# Fitting an antibody to a charged, aromatic edge of DUF4160

This site on a bacterial DUF4160 domain-containing protein poses a mixed chemical problem. Its strands expose aromatic rings among mostly acidic side chains, while a neighboring helix presents arginine and lysine. An antibody must cover the rings while accommodating both kinds of charge.

Target: MQKSGLCYEKFVTNEMPMPTVLLLLGWRLFFYANEGSEPIHIHCRKGDMECKFWLNTQSFDIEEAFSFNVTRAEKRVIRKIIFEHFEYIEKQWELFQGGRNEKTRR

Starting antibody Fv: VH: QVQLVQSGAEVKKPGASVKVSCKASGYIFTYSPIHWVRQAPGQGLEWVGWIIIGEDRTFYAQKFRGRVTMTRDTSISTAYMELSRLRSDDTAVYYCARSPGLSSNDEESEAPWGRGTLVTVSS VL: QAVLTQPPSVSGAPGQRVTISCTGSSSNGGDLSSVHWYQQLPGTAPKLLIYEDDERASGVPDRFSGSKSGTSASLAITGLQAEDEADYYCQSGDRSTRGAVFGGGTQLTVL

Predicted starting complex, target first:
Amino acid sequence: MQKSGLCYEKFVTNEMPMPTVLLLLGWRLFFYANEGSEPIHIHCRKGDMECKFWLNTQSFDIEEAFSFNVTRAEKRVIRKIIFEHFEYIEKQWELFQGGRNEKTRR
Amino acid sequence: QVQLVQSGAEVKKPGASVKVSCKASGYIFTYSPIHWVRQAPGQGLEWVGWIIIGEDRTFYAQKFRGRVTMTRDTSISTAYMELSRLRSDDTAVYYCARSPGLSSNDEESEAPWGRGTLVTVSS
Amino acid sequence: QAVLTQPPSVSGAPGQRVTISCTGSSSNGGDLSSVHWYQQLPGTAPKLLIYEDDERASGVPDRFSGSKSGTSASLAITGLQAEDEADYYCQSGDRSTRGAVFGGGTQLTVL
């Protein structure tokens, strides 16, 4: 069975505030629609665990924005997922922002 | 340097409301949540709630639901906690605190606390 | 709502090692999430000592250490000094509020 989180993602119409970026190891990584002024970030959810990380694309690094109900062990798992897929997340962010900018201009 | 500066002490009568402010500086205000924690005289720390600044999401301890409201004004980097229908056992020092979290930069997470705001409720 | 239980007081002589426990109740819904520890000196605001179970905050000496196993966490202080006399609080997540909860606090006395 092929495992490719990239193949299963879709952006639903203009009404999609939380598009899924990646599904892996029970974690859902997604963008959260906001005012559009925040730097690149990723929201992560697994069960009732939730966290958010800022991505520093210049230094290839991440910084925790918040977490609730996340154990240290699961933080290690999610951080590893983000680092392993860093370029993919970055590319998806650019697409997400590009779609929003086009919609705003129109 | 990261700082949280709180509004001054308040004296209130039972039944009134109080709104405490917490002005943040030294970091990007929307990047970290703010906790509100109180301490009655001679007692331990009691979590009141927190606000996820960027998403304007709030979560409150069960005993304060219906009486507490946490808000923020991102244009002046200030968080607020309002507690209504005050009673004498609400007399406490109220702290705001930046949430701690893992960081990959050279500095460990700084999670400073404000100095506290004494709210005294007496008839 | 979650409850974190700490001993009300602990004591030790200068140079000794003390530990402060922090134990979650069954209402926490299983293992503790990340645990933080705070020191509060008399008349001051709390100060972060340990975050994420075992990471020391900036400026905290290495004689302070944290650990966690399942539903329990521990703060250890070695080489006890008079300046360590303070109240200590643990904090962890609370599934019912999607927020936090503090332990009741532990008063450390240096003999």

All structures and outcomes here are computed predictions, untested by experiment. H: and L: mark the antibody's heavy and light chains, unprefixed residues belong to the target, and numbering is sequential along each chain.

## The heavy-chain loops and the target's strands

Problem: Could H:Gly54Ser boost affinity for the target?

Solution: Yes, predicted binding improves. In CDR-H2, glycine only grazes Glu38, whereas serine rests against Trp54, plausibly filling a small gap. Elsewhere, H:Arg98 gains a salt bridge with Glu63. The edit carries forward.

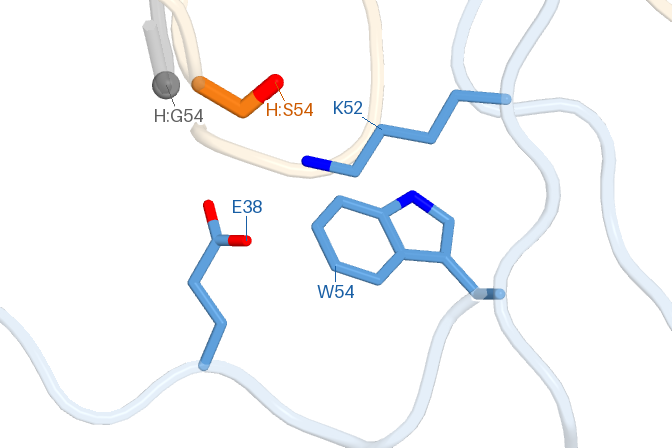
H:Gly54Ser near Glu38, Lys52 and Trp54, with the old residue gray, the new one orange and target residues blue. Throughout, dashed lines are the polar contacts of just the one model drawn; a bond that most other predictions lack is treated as absent in the text.

Problem: Do H:Leu102Tyr and L:Glu55Tyr give stronger binding than the best design so far?

Solution: No, modelled binding stays about level, and neither is kept. In CDR-H3, leucine hydrogen-bonds through its backbone to Glu64's backbone and side chain, while lying against Arg72, Lys75 and Arg79. Tyrosine keeps the backbone pairing and contacts Ile62 and Arg79. In CDR-L2, L:Tyr55 gives up a salt bridge with Arg72, perhaps offset by new contacts such as L:Glu52's bridge to Arg79.

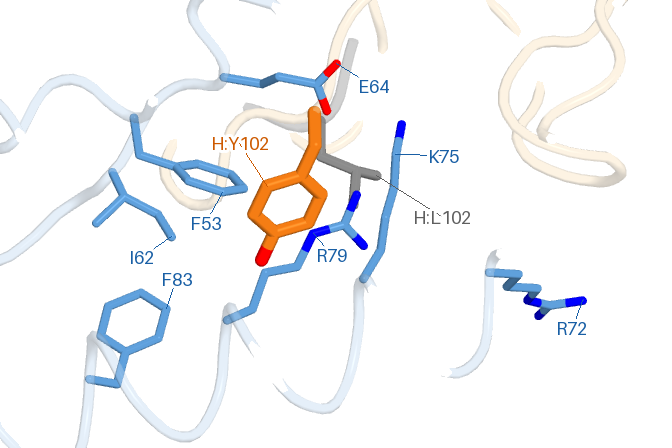
H:Leu102Tyr with Ile62, Glu64, Arg72, Lys75 and Arg79.

Problem: Would a colleague be right to suspect that H:Tyr31Arg with L:Asp31Glu weakens binding?

Solution: No, this variant is predicted to bind more strongly. In CDR-H1, arginine loses tyrosine's contact with Pro39 but preserves the packing and backbone hydrogen bond to Trp54, adding a salt bridge with Glu63. Its long stem and charged tip seem suited to a ring beside an acid. The longer L:Glu31 reaches Thr71, so either edit may contribute. Both carry forward.

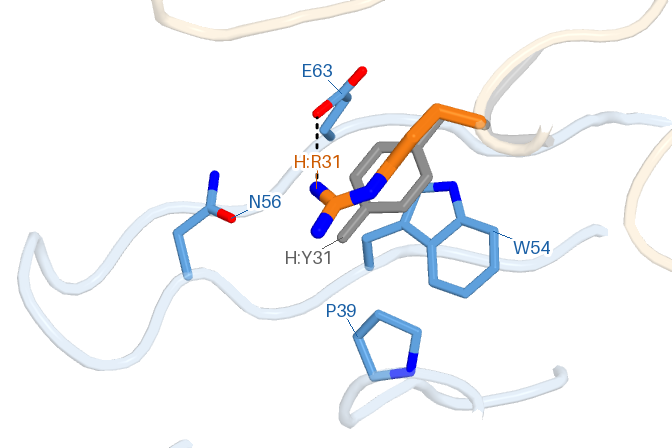
H:Tyr31Arg with Pro39, Trp54, Asn56 and Glu63.

## CDR-H3 between strand and helix

Problem: What do H:Leu102Ile and L:Glu55Tyr do to affinity?

Solution: They reduce predicted affinity and are dropped. Isoleucine retains only the Arg79 contact, losing both hydrogen bonds to Glu64. L:Tyr55 lies against Arg72 and hydrogen-bonds to it, but lacks glutamate's complementary charge. Either loss could matter.

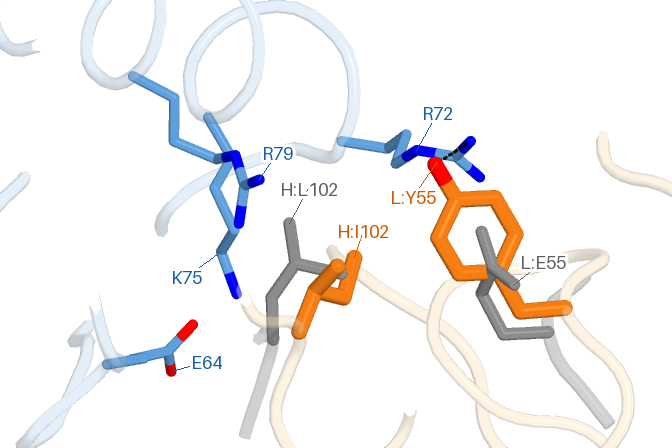
H:Leu102Ile and L:Glu55Tyr with Glu64, Arg72, Lys75 and Arg79.

Problem: Do H:Glu55Asn, H:Arg57Val and H:Leu102Trp disrupt association?

Solution: Yes, severely in the prediction, so none is kept. The neutral CDR-H2 replacements forfeit salt bridges to Lys52 and Glu50, along with packing against Phe66 and Phe68. Tryptophan lies along the basic helix without bonding to Glu64. The antibody also shifts and H:Arg31 loses its Glu63 bridge, making blame hard to assign.

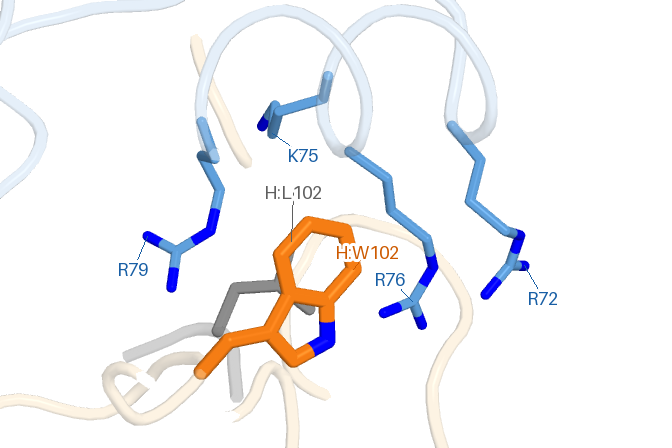
H:Leu102Trp with Arg72, Lys75, Arg76 and Arg79, the old binder overlaid on the new pose.

Problem: What should we expect from H:Ile28Thr, H:Ser99Tyr and H:Leu102Ile?

Solution: Much weaker binding is expected, and the edits are discarded. H:Tyr99 gains hydrogen bonds to Glu64 and Ser67 and meets Phe66, where serine had no stable contact. However, H:Ile102 only brushes Glu63 and Glu64, without leucine's hydrogen bonds or helix contacts. The gains may come at the cost of seating the loop. Heavy position 28 has no lasting contact either way.

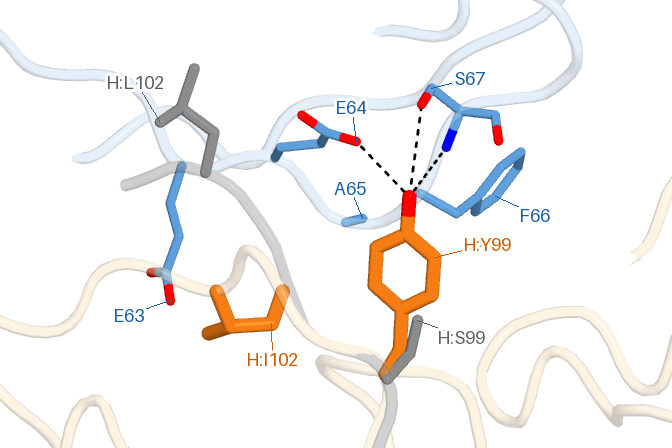
H:Leu102Ile and H:Ser99Tyr beside Glu63 through Ser67, the old binder overlaid on the new pose.

Problem: Could H:Ser54Arg, H:Leu102Gln and L:Ser33Ile boost binding?

Solution: No, computed binding weakens, and the best design so far stands. H:Arg54 trades the Trp54 contact for a Glu38 salt bridge. H:Gln102 only skims its neighbors, losing the Glu64 bonds, and L:Ile33 keeps Asn69 but releases Val70. The new charge pair apparently cannot cover these losses.

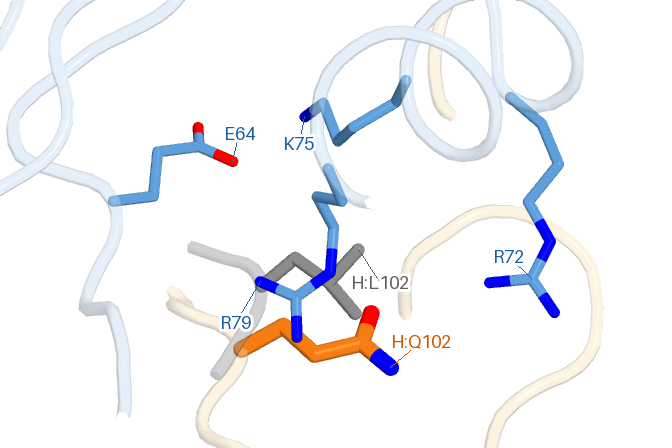
H:Leu102Gln with Glu64, Arg72, Lys75 and Arg79.

## CDR-L2 and the basic helix

Problem: Does L:Glu55Tyr alone bring stronger binding?

Solution: No, predicted binding weakens, so glutamate stays. Tyrosine replaces the Arg72 salt bridge with packing and a hydrogen bond. With the edit isolated, the result suggests that negative charge serves this basic patch better than a neutral ring.

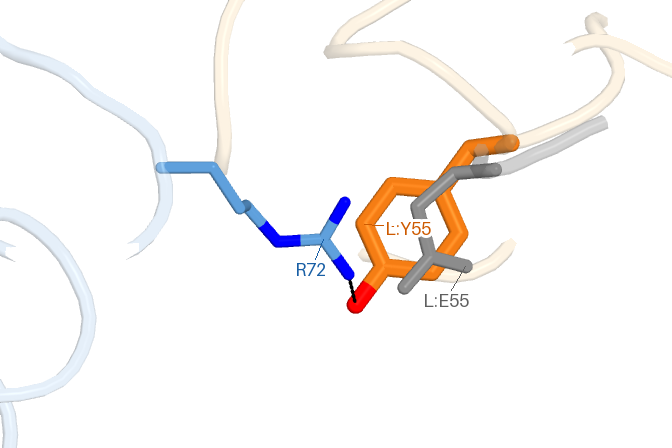
L:Glu55Tyr beside Arg72.

Problem: Is it true that H:Glu108Pro with L:Glu55Tyr binds more poorly than the best design so far?

Solution: Yes, according to the prediction, and neither is kept. Proline removes a negative charge near Glu63, and H:Asp106 gains a bridge to Arg79. Those changes look helpful, but L:Tyr55 again sacrifices the Arg72 bridge, and H:Leu102 loses touch with Lys75.

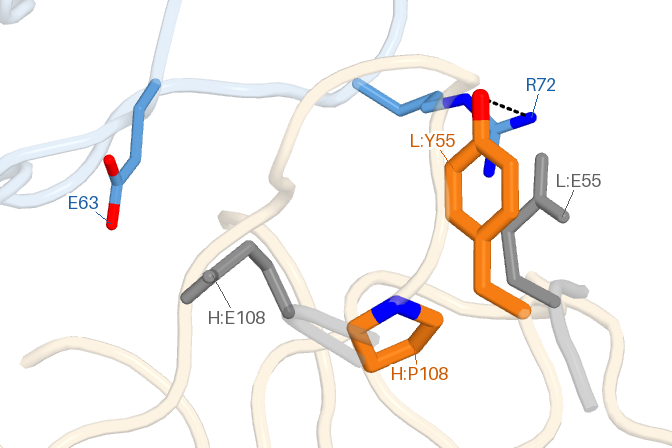
L:Glu55Tyr and H:Glu108Pro with Glu63 and Arg72.

Problem: How do L:Asp54Trp and L:Gly93Leu affect affinity?

Solution: They sharply reduce modelled affinity and are dropped. Tryptophan leans on Arg72 but abandons aspartate's bridge to Arg76, removing another acid from beside the helix. In CDR-L3, leucine merely grazes Ser67, much as glycine grazes Asn69. Other residues lose contacts with Phe68, Asn69 and Thr71, suggesting that the added bulk unsettles the fit.

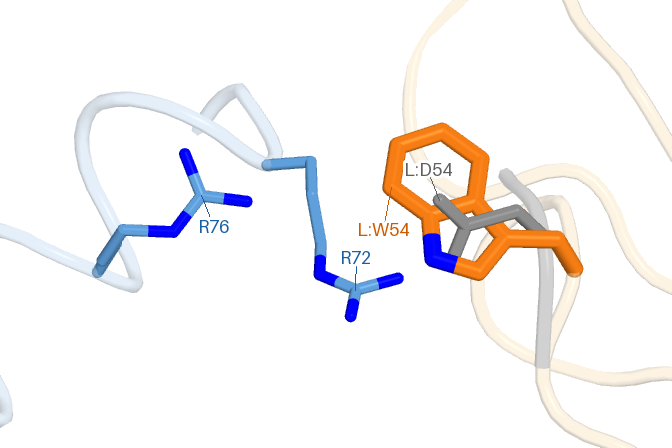
L:Asp54Trp with Arg72 and Arg76.

## The loops along the acidic and aromatic face

Problem: Do H:Leu102Ile, H:Asn105Gly and L:Arg98Tyr disrupt association?

Solution: Yes, predicted binding falls steeply, and none is retained. Isoleucine keeps one hydrogen bond to Glu64 but loses the backbone pairing, while glycine gives up a faint Asp61 contact. L:Tyr98 still covers Phe68 but cannot reproduce arginine's salt bridge with Glu50, a plausible part of the cost.

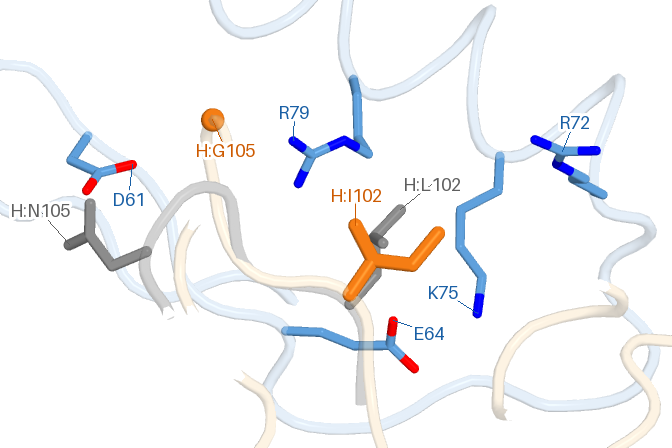
H:Leu102Ile and H:Asn105Gly with Asp61, Glu64, Lys75 and Arg79.

Problem: What is the expected outcome of H:Arg31Val and H:Ser104Trp?

Solution: Binding is expected to diminish greatly, so both are discarded. Valine preserves the Trp54 contacts but loses the Glu63 bridge. Tryptophan exchanges serine's hydrogen bond to Asp61 for packing around Trp54 and Glu63, and H:Leu102 loses a Glu64 bond. Extra surface seems a poor substitute for these polar contacts.

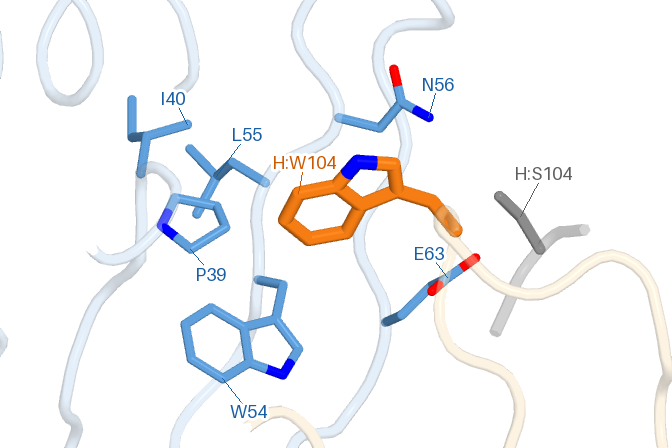
H:Ser104Trp with Trp54, Leu55, Asn56 and Glu63, the old binder overlaid on the new pose.

Problem: Could H:Leu102Ser, H:Glu108Pro and L:Glu55Asp boost affinity?

Solution: No, predicted affinity drops, and the edits are set aside. Aspartate preserves the Arg72 bridge, and proline removes the like charge near Glu63. Serine keeps the backbone pairing with Glu64 and hydrogen-bonds to Arg79, but loses leucine's packing. Backbone pairing alone apparently does not guarantee a good fit.

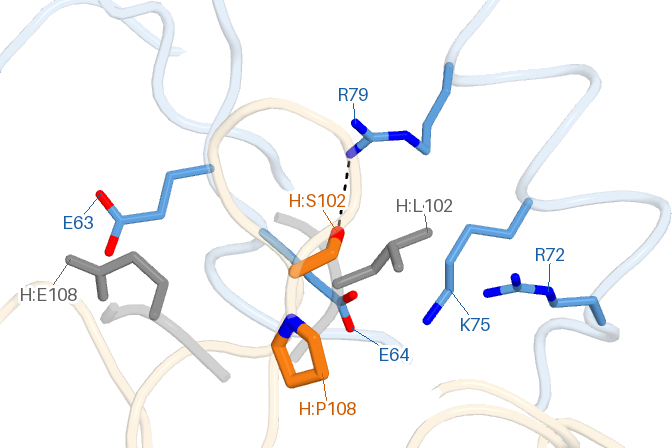
H:Leu102Ser and H:Glu108Pro with Glu63, Glu64, Lys75 and Arg79.

Problem: Suppose a colleague thinks L:Arg95Asn weakens binding. Does the prediction agree?

Solution: No, predicted binding is comparable, and arginine stays. Asparagine replaces the Asp48 salt bridge with hydrogen bonds to Asp48 and Asn69, while still resting against Asn69. A neutral polar group seems adequate here.

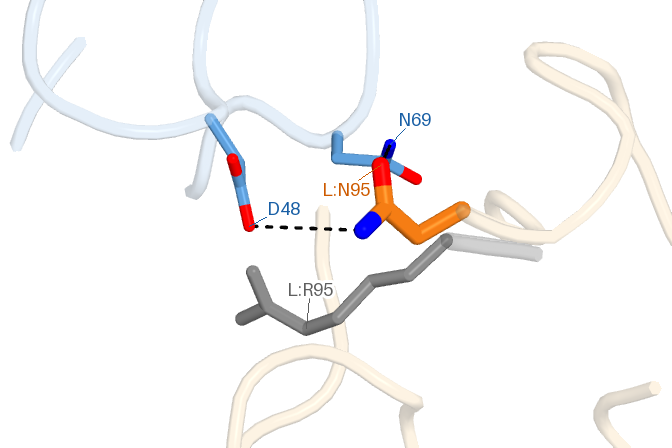
L:Arg95Asn with Asp48 and Asn69.

Problem: What does H:Pro33Val do to affinity?

Solution: It greatly reduces computed affinity, so proline stays. Both residues contact Phe66, so that contact does not explain the difference. Nearby H:Arg31 loses its backbone hydrogen bond to Trp54, suggesting that proline's rigid ring holds CDR-H1 in shape.

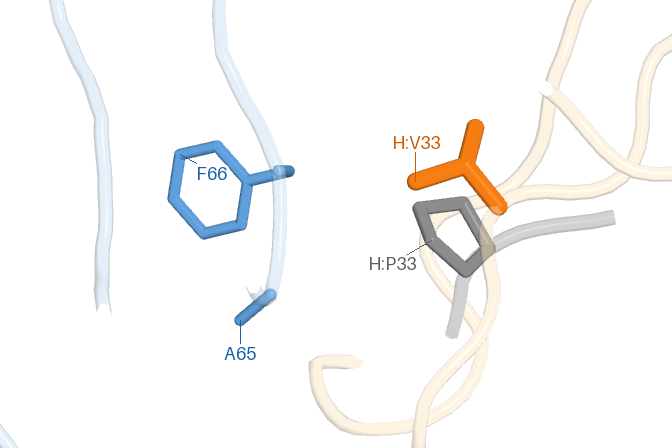
H:Pro33Val with Ala65 and Phe66.

Problem: Do H:Ser32Tyr, H:Leu102Ile and H:Glu107Arg disrupt association?

Solution: No, predicted association improves, and all three are kept. Where serine only brushes Ala65, H:Tyr32 lies against Glu63 and hydrogen-bonds to it. Isoleucine gives up the helix contacts but this time keeps the backbone pairing and packs against Glu64. H:Ser104 and H:Asn105 gain backbone hydrogen bonds to Asp61, and H:Ser104 reaches Phe83. H:Arg107 has no stable target contact, like the glutamate it replaces. No single edit can claim the gain.

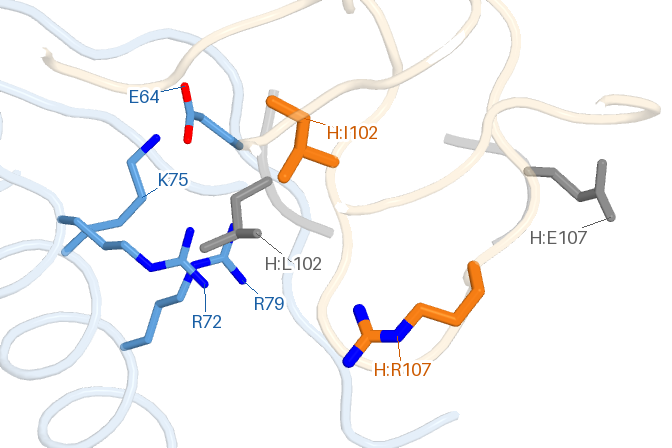
H:Leu102Ile and H:Glu107Arg with Glu64, Arg72, Lys75 and Arg79.

## The whole interface

The best design overall combines H:Tyr31Arg, H:Ser32Tyr, H:Gly54Ser, H:Leu102Ile, H:Glu107Arg and L:Asp31Glu. It is predicted to bind far better than the start, with a confidently modelled interface.

Final antibody Fv: VH: QVQLVQSGAEVKKPGASVKVSCKASGYIFTRYPIHWVRQAPGQGLEWVGWIIISEDRTFYAQKFRGRVTMTRDTSISTAYMELSRLRSDDTAVYYCARSPGISSNDRESEAPWGRGTLVTVSS VL: QAVLTQPPSVSGAPGQRVTISCTGSSSNGGELSSVHWYQQLPGTAPKLLIYEDDERASGVPDRFSGSKSGTSASLAITGLQAEDEADYYCQSGDRSTRGAVFGGGTQLTVL

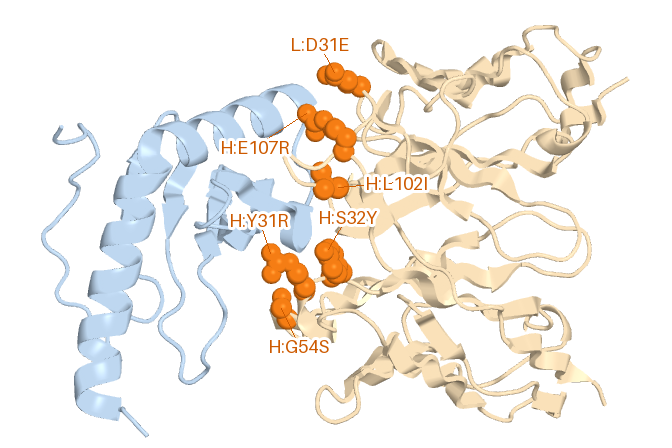
The final complex, with the target pale blue, the binder pale orange and side chains that differ from the start as orange spheres.

The predictions favor a binder that covers the rings and matches charge locally. H:Trp50, H:Ile52 and H:Phe59 supply hydrophobic surface around Phe66 and Phe68, while small H:Ser54 meets Trp54. H:Arg31 and H:Tyr32 offer Glu63 a positive charge and a hydrogen bond. H:Arg57 and L:Arg98 pair with Glu50, acidic H:Glu55 pairs with Lys52, and an acidic CDR-L2 faces the basic helix. Light position 95 accepts arginine or asparagine.

They also favor a CDR-H3 backbone running along Asp61 to Glu64, with a hydrophobic residue at heavy position 102 and small polar ones at 104 and 105. Context matters, since H:Ile102 appears in both stronger and weaker predicted binders. The predictions argue against replacing H:Pro33 with valine, trading CDR-L2 acids for aromatics, or adding bulk at the expense of salt bridges and backbone pairing.